YbeY endoribonuclease from Proteocatella, target sequence: MIELNYDLGEYAEDISDEIIEKIRHIISEALEIHGLSGSYEVSLSFVDDEEIREINCQYRKKDTKTDVLSFPMFTREEIDTMTNSQAQALSAAPELLGDIIISVPTAKTQAIDYNHSFTREVCFLACHSILHLLGYDHENSEETAVMQDMERQILGKAGITREHDHEGN
Starting minibinder, 71 residues: MSNSQRALVLLYQARYYMAVGDDEGERQRLIREIKEAIEKVTRAAQKKALERSLRQLQQGATIPKDWAKGN

Modelled complex:
């Protein structure tokens, strides 16, 4: 079970209820694939480029904007331990997996640059971010391939398709 | 800085402290300022996130040192 605690900021006209439900579905699929059957929370914020640049500069020492930041609460080892526990299923409060911050202006630009919908871009960023919260990284080519394969599986299970691709219509 | 922008900054200062912070004075400063921000924010999601961060800081919770991940 997933509780998505989200703040639309100034972007209520850009982030529809449909987009939020797609993100919830993506997170649920990610948890299910990883055997995380307990009660979990994810914090999600939609921000502008200046807000995310300030965070990126202050805490990652990179004076530039970025599309997304993820703040895991657990190491990969700790996540693996959680998959072997049933105590979470009896807990009254959900366990926070971490925080996700998405820059809406950058997501719009990237959707255009990558030739797919804004919805698909936001869903990809959310999927990428939940995998970071579950302990994935991409520091080398092997890790990159594993993470990308998992992204494809999760997005596929959540029904997120390329909108400009009409081959299956 | 708006109350909403300040809430965002404080949330991530708390995350940074939980990852790599070691100054008790900074922890106490964050606790004090988060308590103040909780009283001023109007968005429920921010209030909930700040309240969680407050409890985490008070409990001495830590997070992975490699905490902020980009795409």
């Amino acid at each position: 079970m997933i509780e998505l605690n989200y703040d639309l900021g100034e972007y209520a006209e850009d982030i529809s209820d449909e987009i939020i439900e797609k993100i919830r579905h993506i997170i649920s699929e990610a948890l299910e694939i990883h055997g995380l059957s307990g009660s979990y929370e994810v914090s999600l914020s939609f921000v502008d480029d200046e807000e995310i640049r300030e965070i990126n500069c202050q805490y990652r020492k990179k004076d530039t904007k970025t599309d997304v930041l993820s703040f895991p609460m657990f190491t990969r080892e700790e996540i693996d331990t959680m998959t072997n526990s049933q105590a979470q299923a009896l807990s009254a409060a959900p366990e926070l997996l971490g925080d996700i911050i998405i820059s809406v202006p950058t997501a719009k630009t990237q959707a255009i640059d990558y030739n797919h919908s804004f919805t698909r871009e936001v869903c990809f960023l959310a999927c990428h971010s939940i995998l970071h919260l579950l302990g994935y990284d991409h520091e080398n080519s092997e890790e990159t391939a594993v993470m990308q394969d998992m992204e494809r599986q999760i997005l596929g299970k959540a029904g997120i398709t390329r909108e400009h691709d009409h081959e299956g219509n | 800085m708006s109350n909403s922008q300040r809430a965002l900054v404080l949330l991530y200062q708390a995350r940074y402290y939980m990852a790599v912070g070691d100054d008790e004075g900074e922890r106490q400063r964050l606790i004090r300022e988060i308590k103040e921000a909780i009283e001023k924010v109007t968005r429920a999601a921010q209030k909930k996130a700040l309240e969680r961060s407050l409890r985490q800081l008070q409990q001495g919770a830590t997070i992975p040192k490699d905490w902020a991940k980009g795409n």

Every structure and every binding effect described here was computed, not measured in a laboratory.

### Mutant 1: positions 4 and 68

The substitutions were Ser4 to Arg, in the binder's first helix, and Ala68 to Val, in its C-terminal loop. Ser4 had no steady contact with the target; Ala68 packed against the target's Arg60 and Phe71. One would expect the Ser4 to Arg, Ala68 to Val variant, compared with the starting design, to bind the target more tightly, and it became the running best. Arg4 formed salt bridges with the target's Asp7 and Glu51, while Val68 added contact with Tyr59. The likely reason is new charge pairing plus a slightly larger nonpolar side chain, though the two shares cannot be separated.

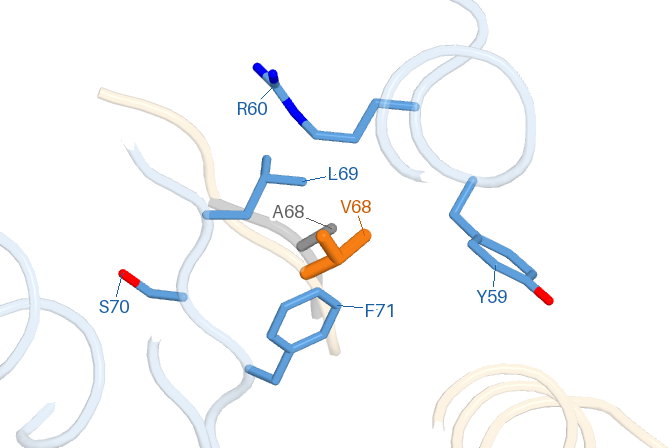
Close-up of Ala68 to Val, old side chain gray and new one orange, with target residues Tyr59, Arg60, Leu69, Ser70 and Phe71 in blue. Only one of the repeated predictions is pictured each time, with dashes for its possible hydrogen bonds; some don't hold up in repeat predictions, and the text doesn't count them.

### Mutant 2: positions 52 and 70

Arg52 to Lys, in the third helix, was combined with Gly70 to Ala, in the C-terminal loop. Arg52 held a salt bridge with the target's Glu41 and packed on Leu96; the backbone of Gly70 hydrogen-bonded to His132. Variant Arg52 to Lys, Gly70 to Ala behaved in the computation as a badly compromised binder, so the running best stood. The model gave no reliable placement for either new residue, so there are no contacts to explain the loss. Alanine's added side chain may have been unwelcome where glycine has none.

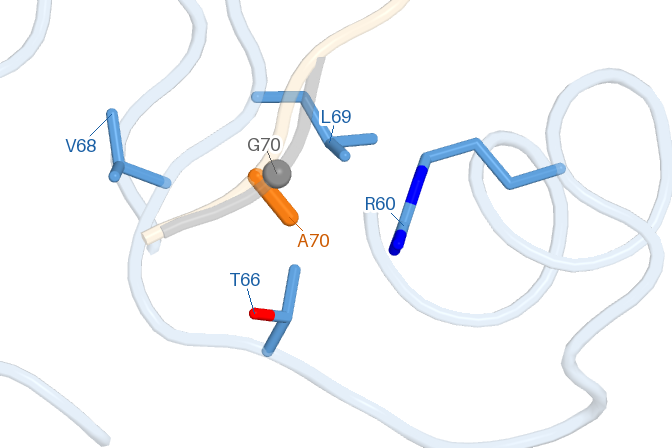
Close-up of Gly70 to Ala, with target residues Arg60, Thr66, Val68 and Leu69.

### Mutant 3: positions 48 and 56

Both substitutions fell in the third helix: Lys48 to Leu and Gln56 to Val. Lys48 made salt bridges with the target's Glu3 and Glu41, whereas Gln56 had only light contact with Met73. Introducing Lys48 to Leu and Gln56 to Val into the binder was predicted to lower its affinity for the target severely, and the pair was dropped. Again the modelled arrangement was too uncertain to read new contacts. A plausible cause is that leucine cannot replace lysine's positive charge opposite two glutamates.

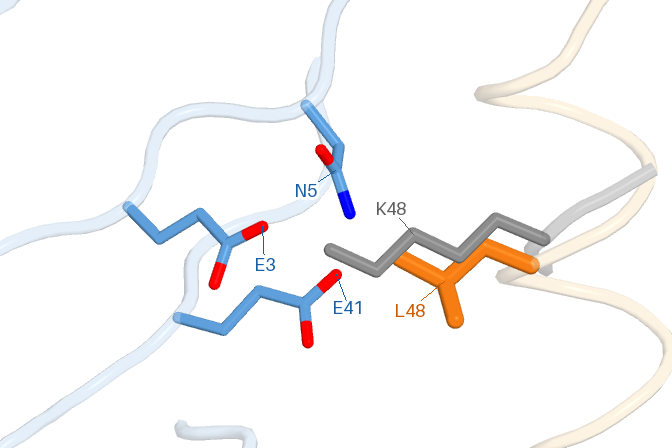
Close-up of Lys48 to Leu, with target residues Glu3, Asn5 and Glu41.

### Mutant 4: positions 12 and 64

Here Tyr12 to Val, in the first helix, came with Pro64 to Leu, in the C-terminal loop. Tyr12 packed on the target's Ile55, Tyr59, Phe71, Asp99 and Ile101; Pro64 packed on Met73, Phe74 and Thr75. One would expect the Tyr12 to Val, Pro64 to Leu variant to bind the target far more weakly than the running best, which was kept. Val12 reached only Tyr59 and Phe71, and Leu64 only Met73. The small valine probably left much of tyrosine's contact surface unfilled, but the part played by Leu64 is unknown.

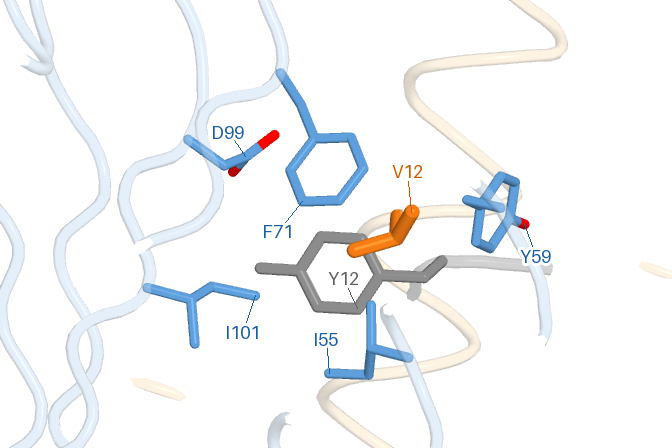
Close-up of Tyr12 to Val, with target residues Ile55, Tyr59, Phe71, Asp99 and Ile101.

### Mutant 5: positions 8 and 67

The pair was Leu8 to Met, in the first helix, and Trp67 to Tyr, in the C-terminal loop. Leu8 lay lightly against the target's Ser45, Val47 and Glu51; Trp67 packed on Tyr59 and Phe71. Variant Leu8 to Met, Trp67 to Tyr behaved as a much poorer binder in the predictions, and the running best was unchanged. Tyr67 kept Tyr59 but lost Phe71, and Met8 touched only Ser45. The binder also shifted, costing Arg43 its salt bridge with the target's Asp7. Tyrosine's smaller aromatic surface may have been insufficient here.

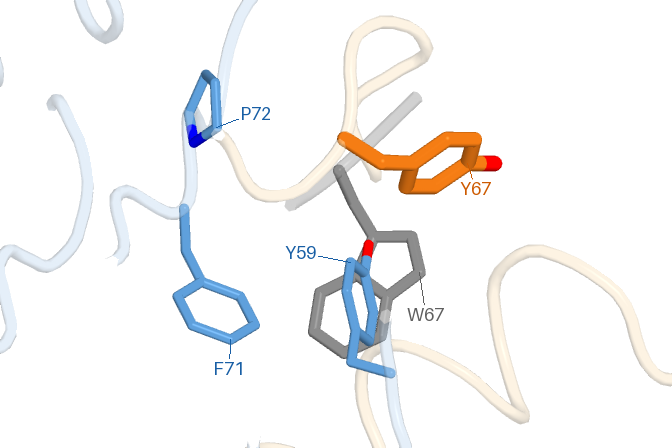
Close-up of Trp67 to Tyr, with target residues Tyr59, Phe71 and Pro72.

### Mutant 6: positions 5 and 48

Gln5 to Arg, in the first helix, was joined by Lys48 to Arg, in the third. Gln5 had slight contact with the target's Glu51, and Lys48 held its salt bridges with Glu3 and Glu41. Introducing Gln5 to Arg and Lys48 to Arg into the binder was predicted to raise its affinity for the target, and both were carried forward. Arg48 retained both salt bridges and packed on Asn5 and Glu41; Arg5 lay lightly near Glu50 and Glu51. Added positive charge near acidic residues may have helped, but neither substitution can be credited alone.

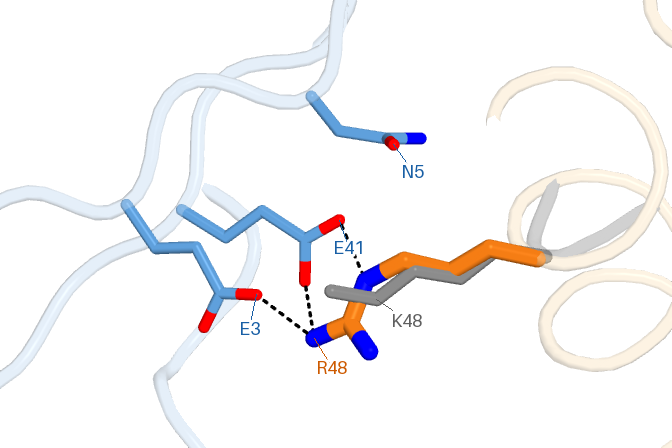
Close-up of Lys48 to Arg, with target residues Glu3, Asn5 and Glu41.

### Mutant 7: positions 5 and 70

Arg5 to Tyr was tried with Gly70 to Met. Arg5 made only light contact with the target's Glu50 and Glu51, while Gly70's backbone hydrogen-bonded to His132. One would expect the Arg5 to Tyr, Gly70 to Met variant to bind the target more weakly than the running best, which stayed in place. Tyr5 gained a hydrogen bond to Glu51 and packed on Ile55; Met70 packed on Gly135 and Asp137 but lost the His132 bond. The binder adopted a different pose, perhaps because methionine's bulk did not suit the glycine position.

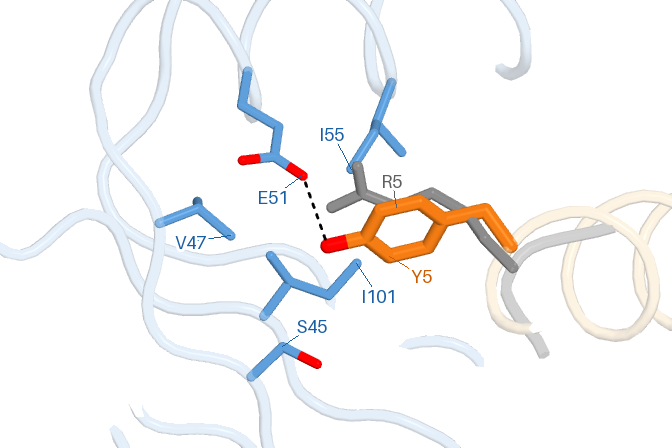
Close-up of Arg5 to Tyr, the old binder laid onto the new pose, with target residues Ser45, Val47, Glu51, Ile55 and Ile101.

### Mutant 8: positions 5 and 67

This mutant combined Arg5 to Asn with Trp67 to Ile. Arg5 still sat lightly by the target's Glu50 and Glu51, and Trp67 packed on Tyr59 and Phe71. Variant Arg5 to Asn, Trp67 to Ile behaved as a severely compromised binder by prediction, and it was set aside. Asn5 hydrogen-bonded to Glu54, but Ile67 packed only on Pro72. The loss of tryptophan's broad aromatic surface is a reasonable suspect, though the charge lost at position 5 changed too.

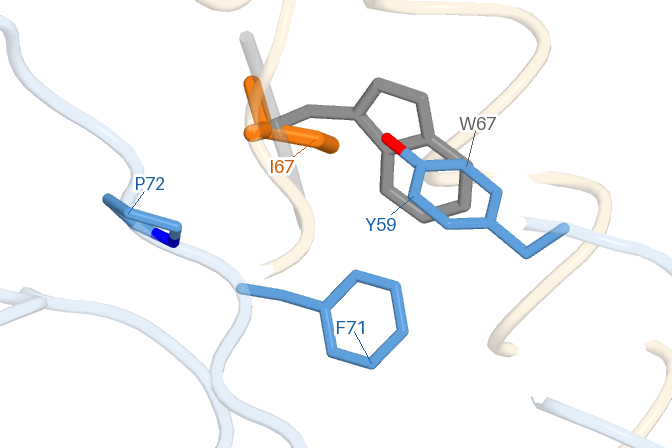
Close-up of Trp67 to Ile, with target residues Tyr59, Phe71 and Pro72.

### Mutant 9: positions 12 and 62

Tyr12 to Arg, in the first helix, was paired with Thr62 to Tyr, in the C-terminal loop. Tyr12 had its broad packing on the target's Ile55, Tyr59, Phe71, Asp99 and Ile101; Thr62 had no steady contact. Introducing Tyr12 to Arg and Thr62 to Tyr into the binder was predicted to raise its affinity for the target by a large margin, making this the running best. Arg12 kept Tyr59 and Phe71 and gained a salt bridge with Asp99. Tyr62 still found no steady partner. The pose shifted, and Arg4 gained hydrogen bonds to Asn5 and the backbone of Leu44. Charge pairing with Asp99 is the likeliest visible contributor, not a proven one.

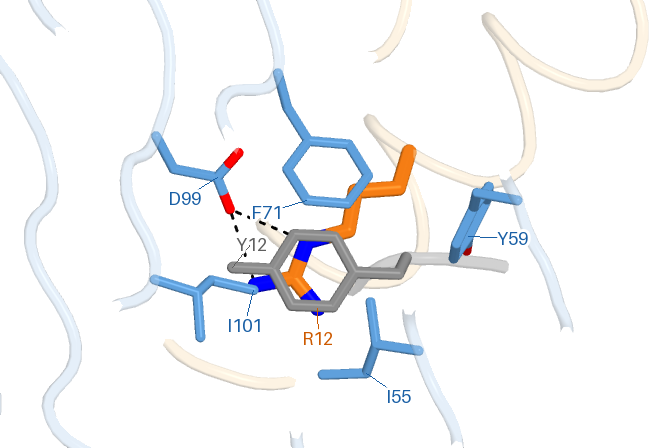
Close-up of Tyr12 to Arg, with target residues Ile55, Tyr59, Phe71, Asp99 and Ile101.

### Mutant 10: positions 45 and 71

Ala45 to Leu, in the third helix, came with Asn71 to Trp, at the C-terminus. In the new pose Ala45 packed on the target's Glu41, Pro94 and Leu96, and Asn71 hydrogen-bonded to Asp67 and His128. One would expect the Ala45 to Leu, Asn71 to Trp variant to bind the target far more weakly than the running best, which remained. No dependable position was predicted for either new side chain. Tryptophan is less polar than asparagine and may have suited this polar site poorly, but Leu45 could equally be at fault.

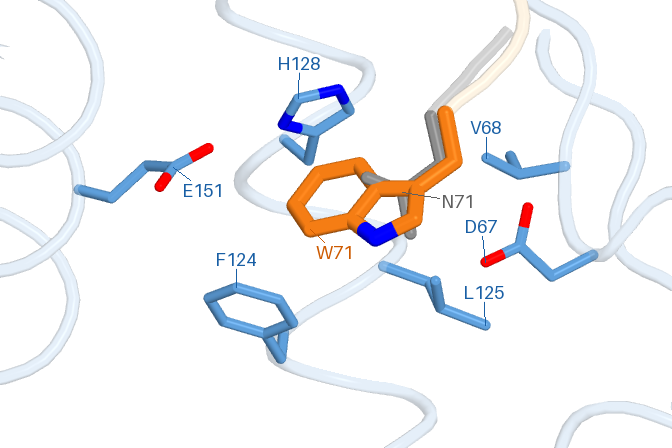
Close-up of Asn71 to Trp, with target residues Asp67, Val68, Phe124, Leu125, His128 and Glu151.

### Mutant 11: positions 5 and 15

Two first-helix arginines were replaced: Arg5 to His and Arg15 to Ala. Arg5 now had a salt bridge with the target's Glu51, and Arg15's side chain hydrogen-bonded to the backbones of Pro72 and Met73. Variant Arg5 to His, Arg15 to Ala behaved as a binder predicted to be about equivalent to the running best, and it was not adopted. Neither new residue made steady contact, although the binder's Tyr16 gained packing on Lys61. The contacts alone do not explain so small an effect; perhaps both arginines sit where their loss is tolerable.

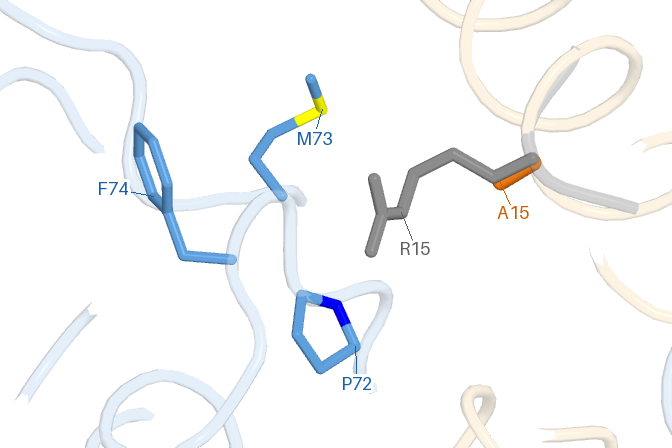
Close-up of Arg15 to Ala, with target residues Pro72, Met73 and Phe74.

### Mutant 12: positions 44 and 71

Ala44 to Pro, in the third helix, was combined with Asn71 to Arg. Ala44 packed on the target's Pro94, and Asn71 hydrogen-bonded to Asp67 and His128. Introducing Ala44 to Pro and Asn71 to Arg into the binder was predicted to keep its affinity for the target roughly level, so the running best was retained. Pro44 touched Pro94 only lightly. Arg71 formed a salt bridge with Asp67 and packed on Val68, Phe124, Leu125 and His128, which may have offset the lost hydrogen bonds.

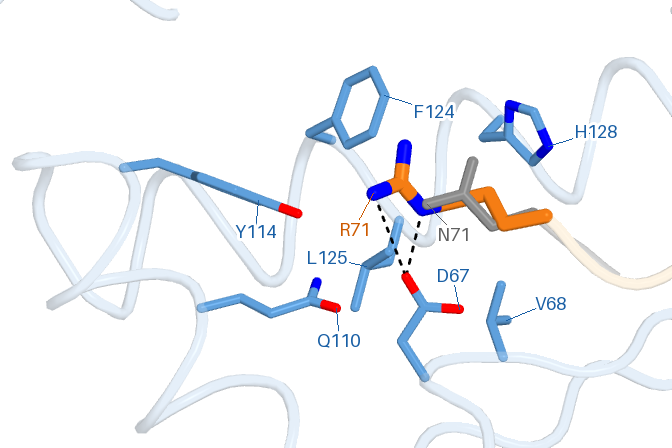
Close-up of Asn71 to Arg, with target residues Asp67, Val68, Gln110, Tyr114, Phe124, Leu125 and His128.

### Mutant 13: positions 48 and 69

Arg48 to His, in the third helix, was tried with Lys69 to Leu, in the C-terminal loop. Arg48 now made a salt bridge with the target's Glu95 and packed on Ala93; Lys69 had a salt bridge with Asp137 and a backbone-to-backbone hydrogen bond with Ser70. One would expect the Arg48 to His, Lys69 to Leu variant to bind the target far more weakly than the running best, which was kept. His48 retained a hydrogen bond to Glu95, and Leu69 kept the Ser70 bond but not the salt bridge. Weaker positive charge opposite acidic residues probably hurt.

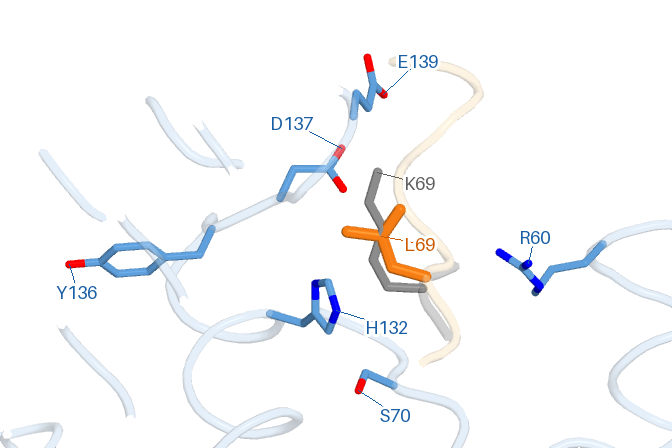
Close-up of Lys69 to Leu, with target residues Arg60, Ser70, His132, Tyr136, Asp137 and Glu139.

### Mutant 14: positions 45 and 52

The third helix received Ala45 to Lys and Arg52 to Lys. Ala45 packed on the target's Glu41, Pro94 and Leu96; Arg52 had a salt bridge with Glu78, a side-chain hydrogen bond to Met73's backbone and packing on Phe74. Variant Ala45 to Lys, Arg52 to Lys behaved as a compromised binder in the model, and neither change was kept. Lys45 gained a salt bridge with Glu3 and a hydrogen bond to Ser39, yet Lys52 retained only the Glu78 salt bridge. Those lost Arg52 contacts may have outweighed the gains.

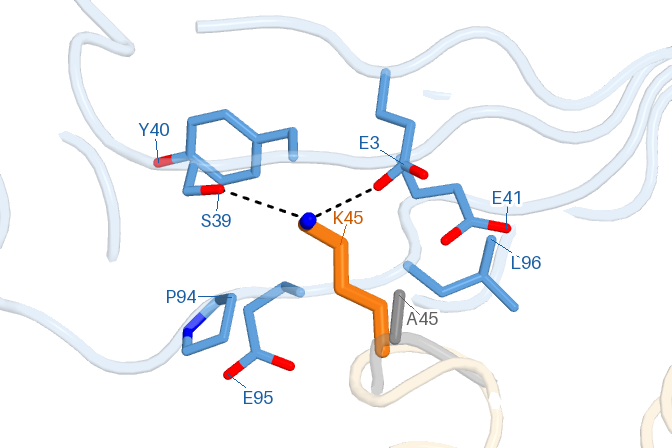
Close-up of Ala45 to Lys, with target residues Glu3, Ser39, Tyr40, Glu41, Pro94, Glu95 and Leu96.

### Mutant 15: positions 46 and 48

Also in the third helix, Gln46 to Leu was paired with Arg48 to Lys. Gln46 lay lightly near the target's Asn5 and Glu41, while Arg48 had its Glu95 salt bridge and Ala93 packing. Introducing Gln46 to Leu and Arg48 to Lys into the binder was predicted to keep its affinity for the target about the same, so the running best did not change. Leu46 touched Leu96 lightly; Lys48 kept the salt bridge and hydrogen-bonded to Ala93's backbone. Preserved positive charge at position 48 fits this result.

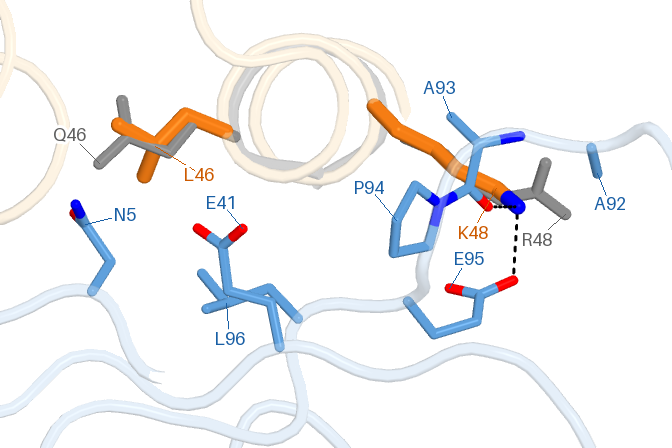
Close-up of Arg48 to Lys and Gln46 to Leu, with target residues Asn5, Glu41, Ala92, Ala93, Pro94, Glu95 and Leu96.

### Mutant 16: positions 15 and 69

Arg15 to Val was combined with Lys69 to Leu. Arg15 hydrogen-bonded to the backbones of the target's Pro72 and Met73; Lys69 paired with Asp137 and bonded to Ser70 through its backbone. One would expect the Arg15 to Val, Lys69 to Leu variant to bind the target far more weakly than the running best, which held. Val15 still packed on Met73. Leu69 moved onto Tyr59, Arg60 and Phe71, losing both Asp137 and Ser70. The missing lysine charge is a likely factor, though Val15 was not tested separately.

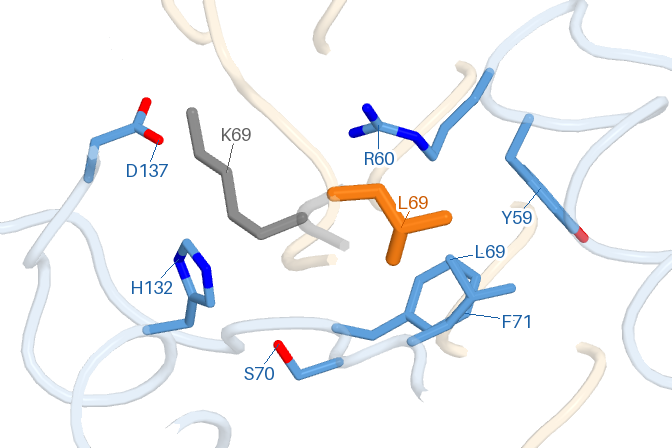
Close-up of Lys69 to Leu, with target residues Tyr59, Arg60, Leu69, Ser70, Phe71, His132 and Asp137.

### Mutant 17: positions 8 and 44

Leu8 to Ile, in the first helix, came with Ala44 to Ile, in the third. Leu8 packed on the target's Ser43 and Asp99, and Ala44 on Pro94. Variant Leu8 to Ile, Ala44 to Ile behaved as a binder computed to be roughly equivalent to the running best, and it was not carried forward. Both isoleucines kept the same packing partners. Arg4 lost its salt bridge with Asp7, while Arg48 gained a hydrogen bond to Pro94's backbone. Similar nonpolar character at both positions probably explains the small effect.

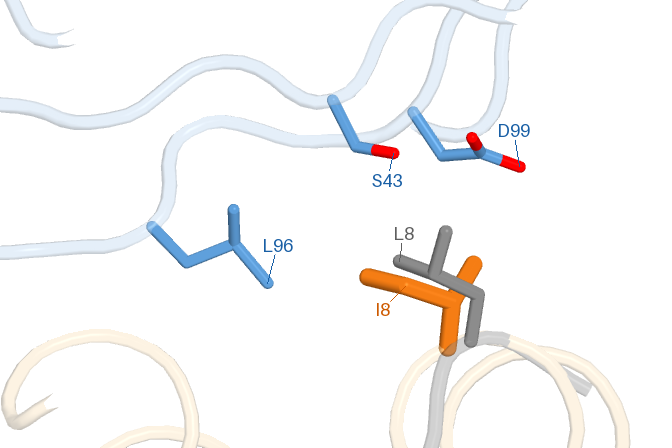
Close-up of Leu8 to Ile, with target residues Ser43, Leu96 and Asp99.

### Mutant 18: positions 48 and 66

Arg48 to Lys was tried with Asp66 to Asn, in the C-terminal loop. Arg48 had its salt bridge with the target's Glu95, while Asp66 sat close to the like-charged Asp137 and Glu139. Introducing Arg48 to Lys and Asp66 to Asn into the binder was predicted to keep its affinity for the target nearly unchanged, and the running best stood. Lys48 again kept the Glu95 salt bridge, and Asn66 hydrogen-bonded to Glu139. Lysine's retained charge fits the result, but removing the like-charge contact brought no clear predicted gain.

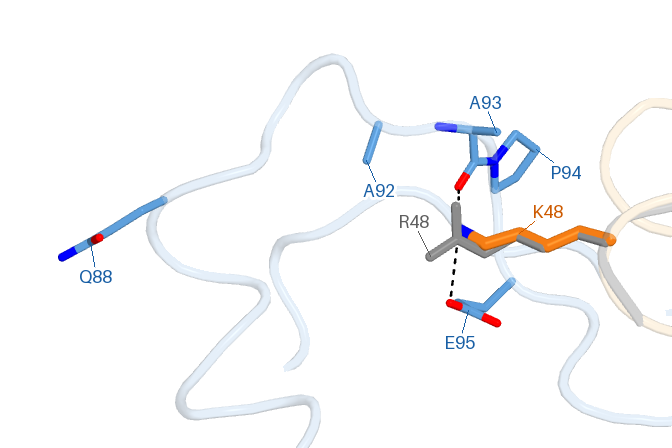
Close-up of Arg48 to Lys, with target residues Gln88, Ala92, Ala93, Pro94 and Glu95.

### The best design and what the target wants

The overall best was the ninth mutant, predicted to bind far more tightly than the starting design. It carries Arg4, Arg5, Arg12, Arg48, Tyr62 and Val68.

Best design: MSNRRRALVLLRQARYYMAVGDDEGERQRLIREIKEAIEKVTRAAQKRALERSLRQLQQGAYIPKDWVKGN

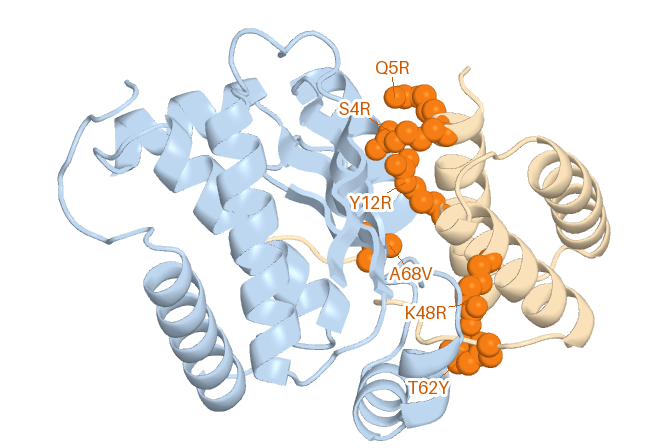
The whole final complex, target pale blue and binder pale orange, with side chains that differ from the start shown as orange spheres.

The predictions favor a binder that sets positive side chains against the target's acidic residues and nonpolar or aromatic ones against Tyr59, Phe71 and Pro72. At position 12, arginine looks best, reaching Asp99 while still packing on Tyr59 and Phe71; valine came with a large loss. Position 48 wants a positive charge, and lysine and arginine appear interchangeable in the final pose. Lys69 is worth keeping opposite Asp137, since both mutants with leucine there fell far behind. Arg4 is also worth keeping for its several polar contacts near Asn5 and Asp7.

In the C-terminal loop, the models favor tryptophan at 67, where tyrosine and isoleucine each accompanied a large loss, and valine at 68. Glycine at 70 is the safer choice, as both replacements came with losses. Position 71 seems to accept polar or charged side chains such as asparagine or arginine, but tryptophan is a risk. In the third helix, small Ala45 and the well-connected Arg52 are best left alone. Positions 5, 8, 15, 44, 46 and 66 tolerated at least one change, so they offer room to vary.

Most of these lessons rest on paired substitutions, so single changes at positions 12, 45, 67 and 70 would be the most useful next computations.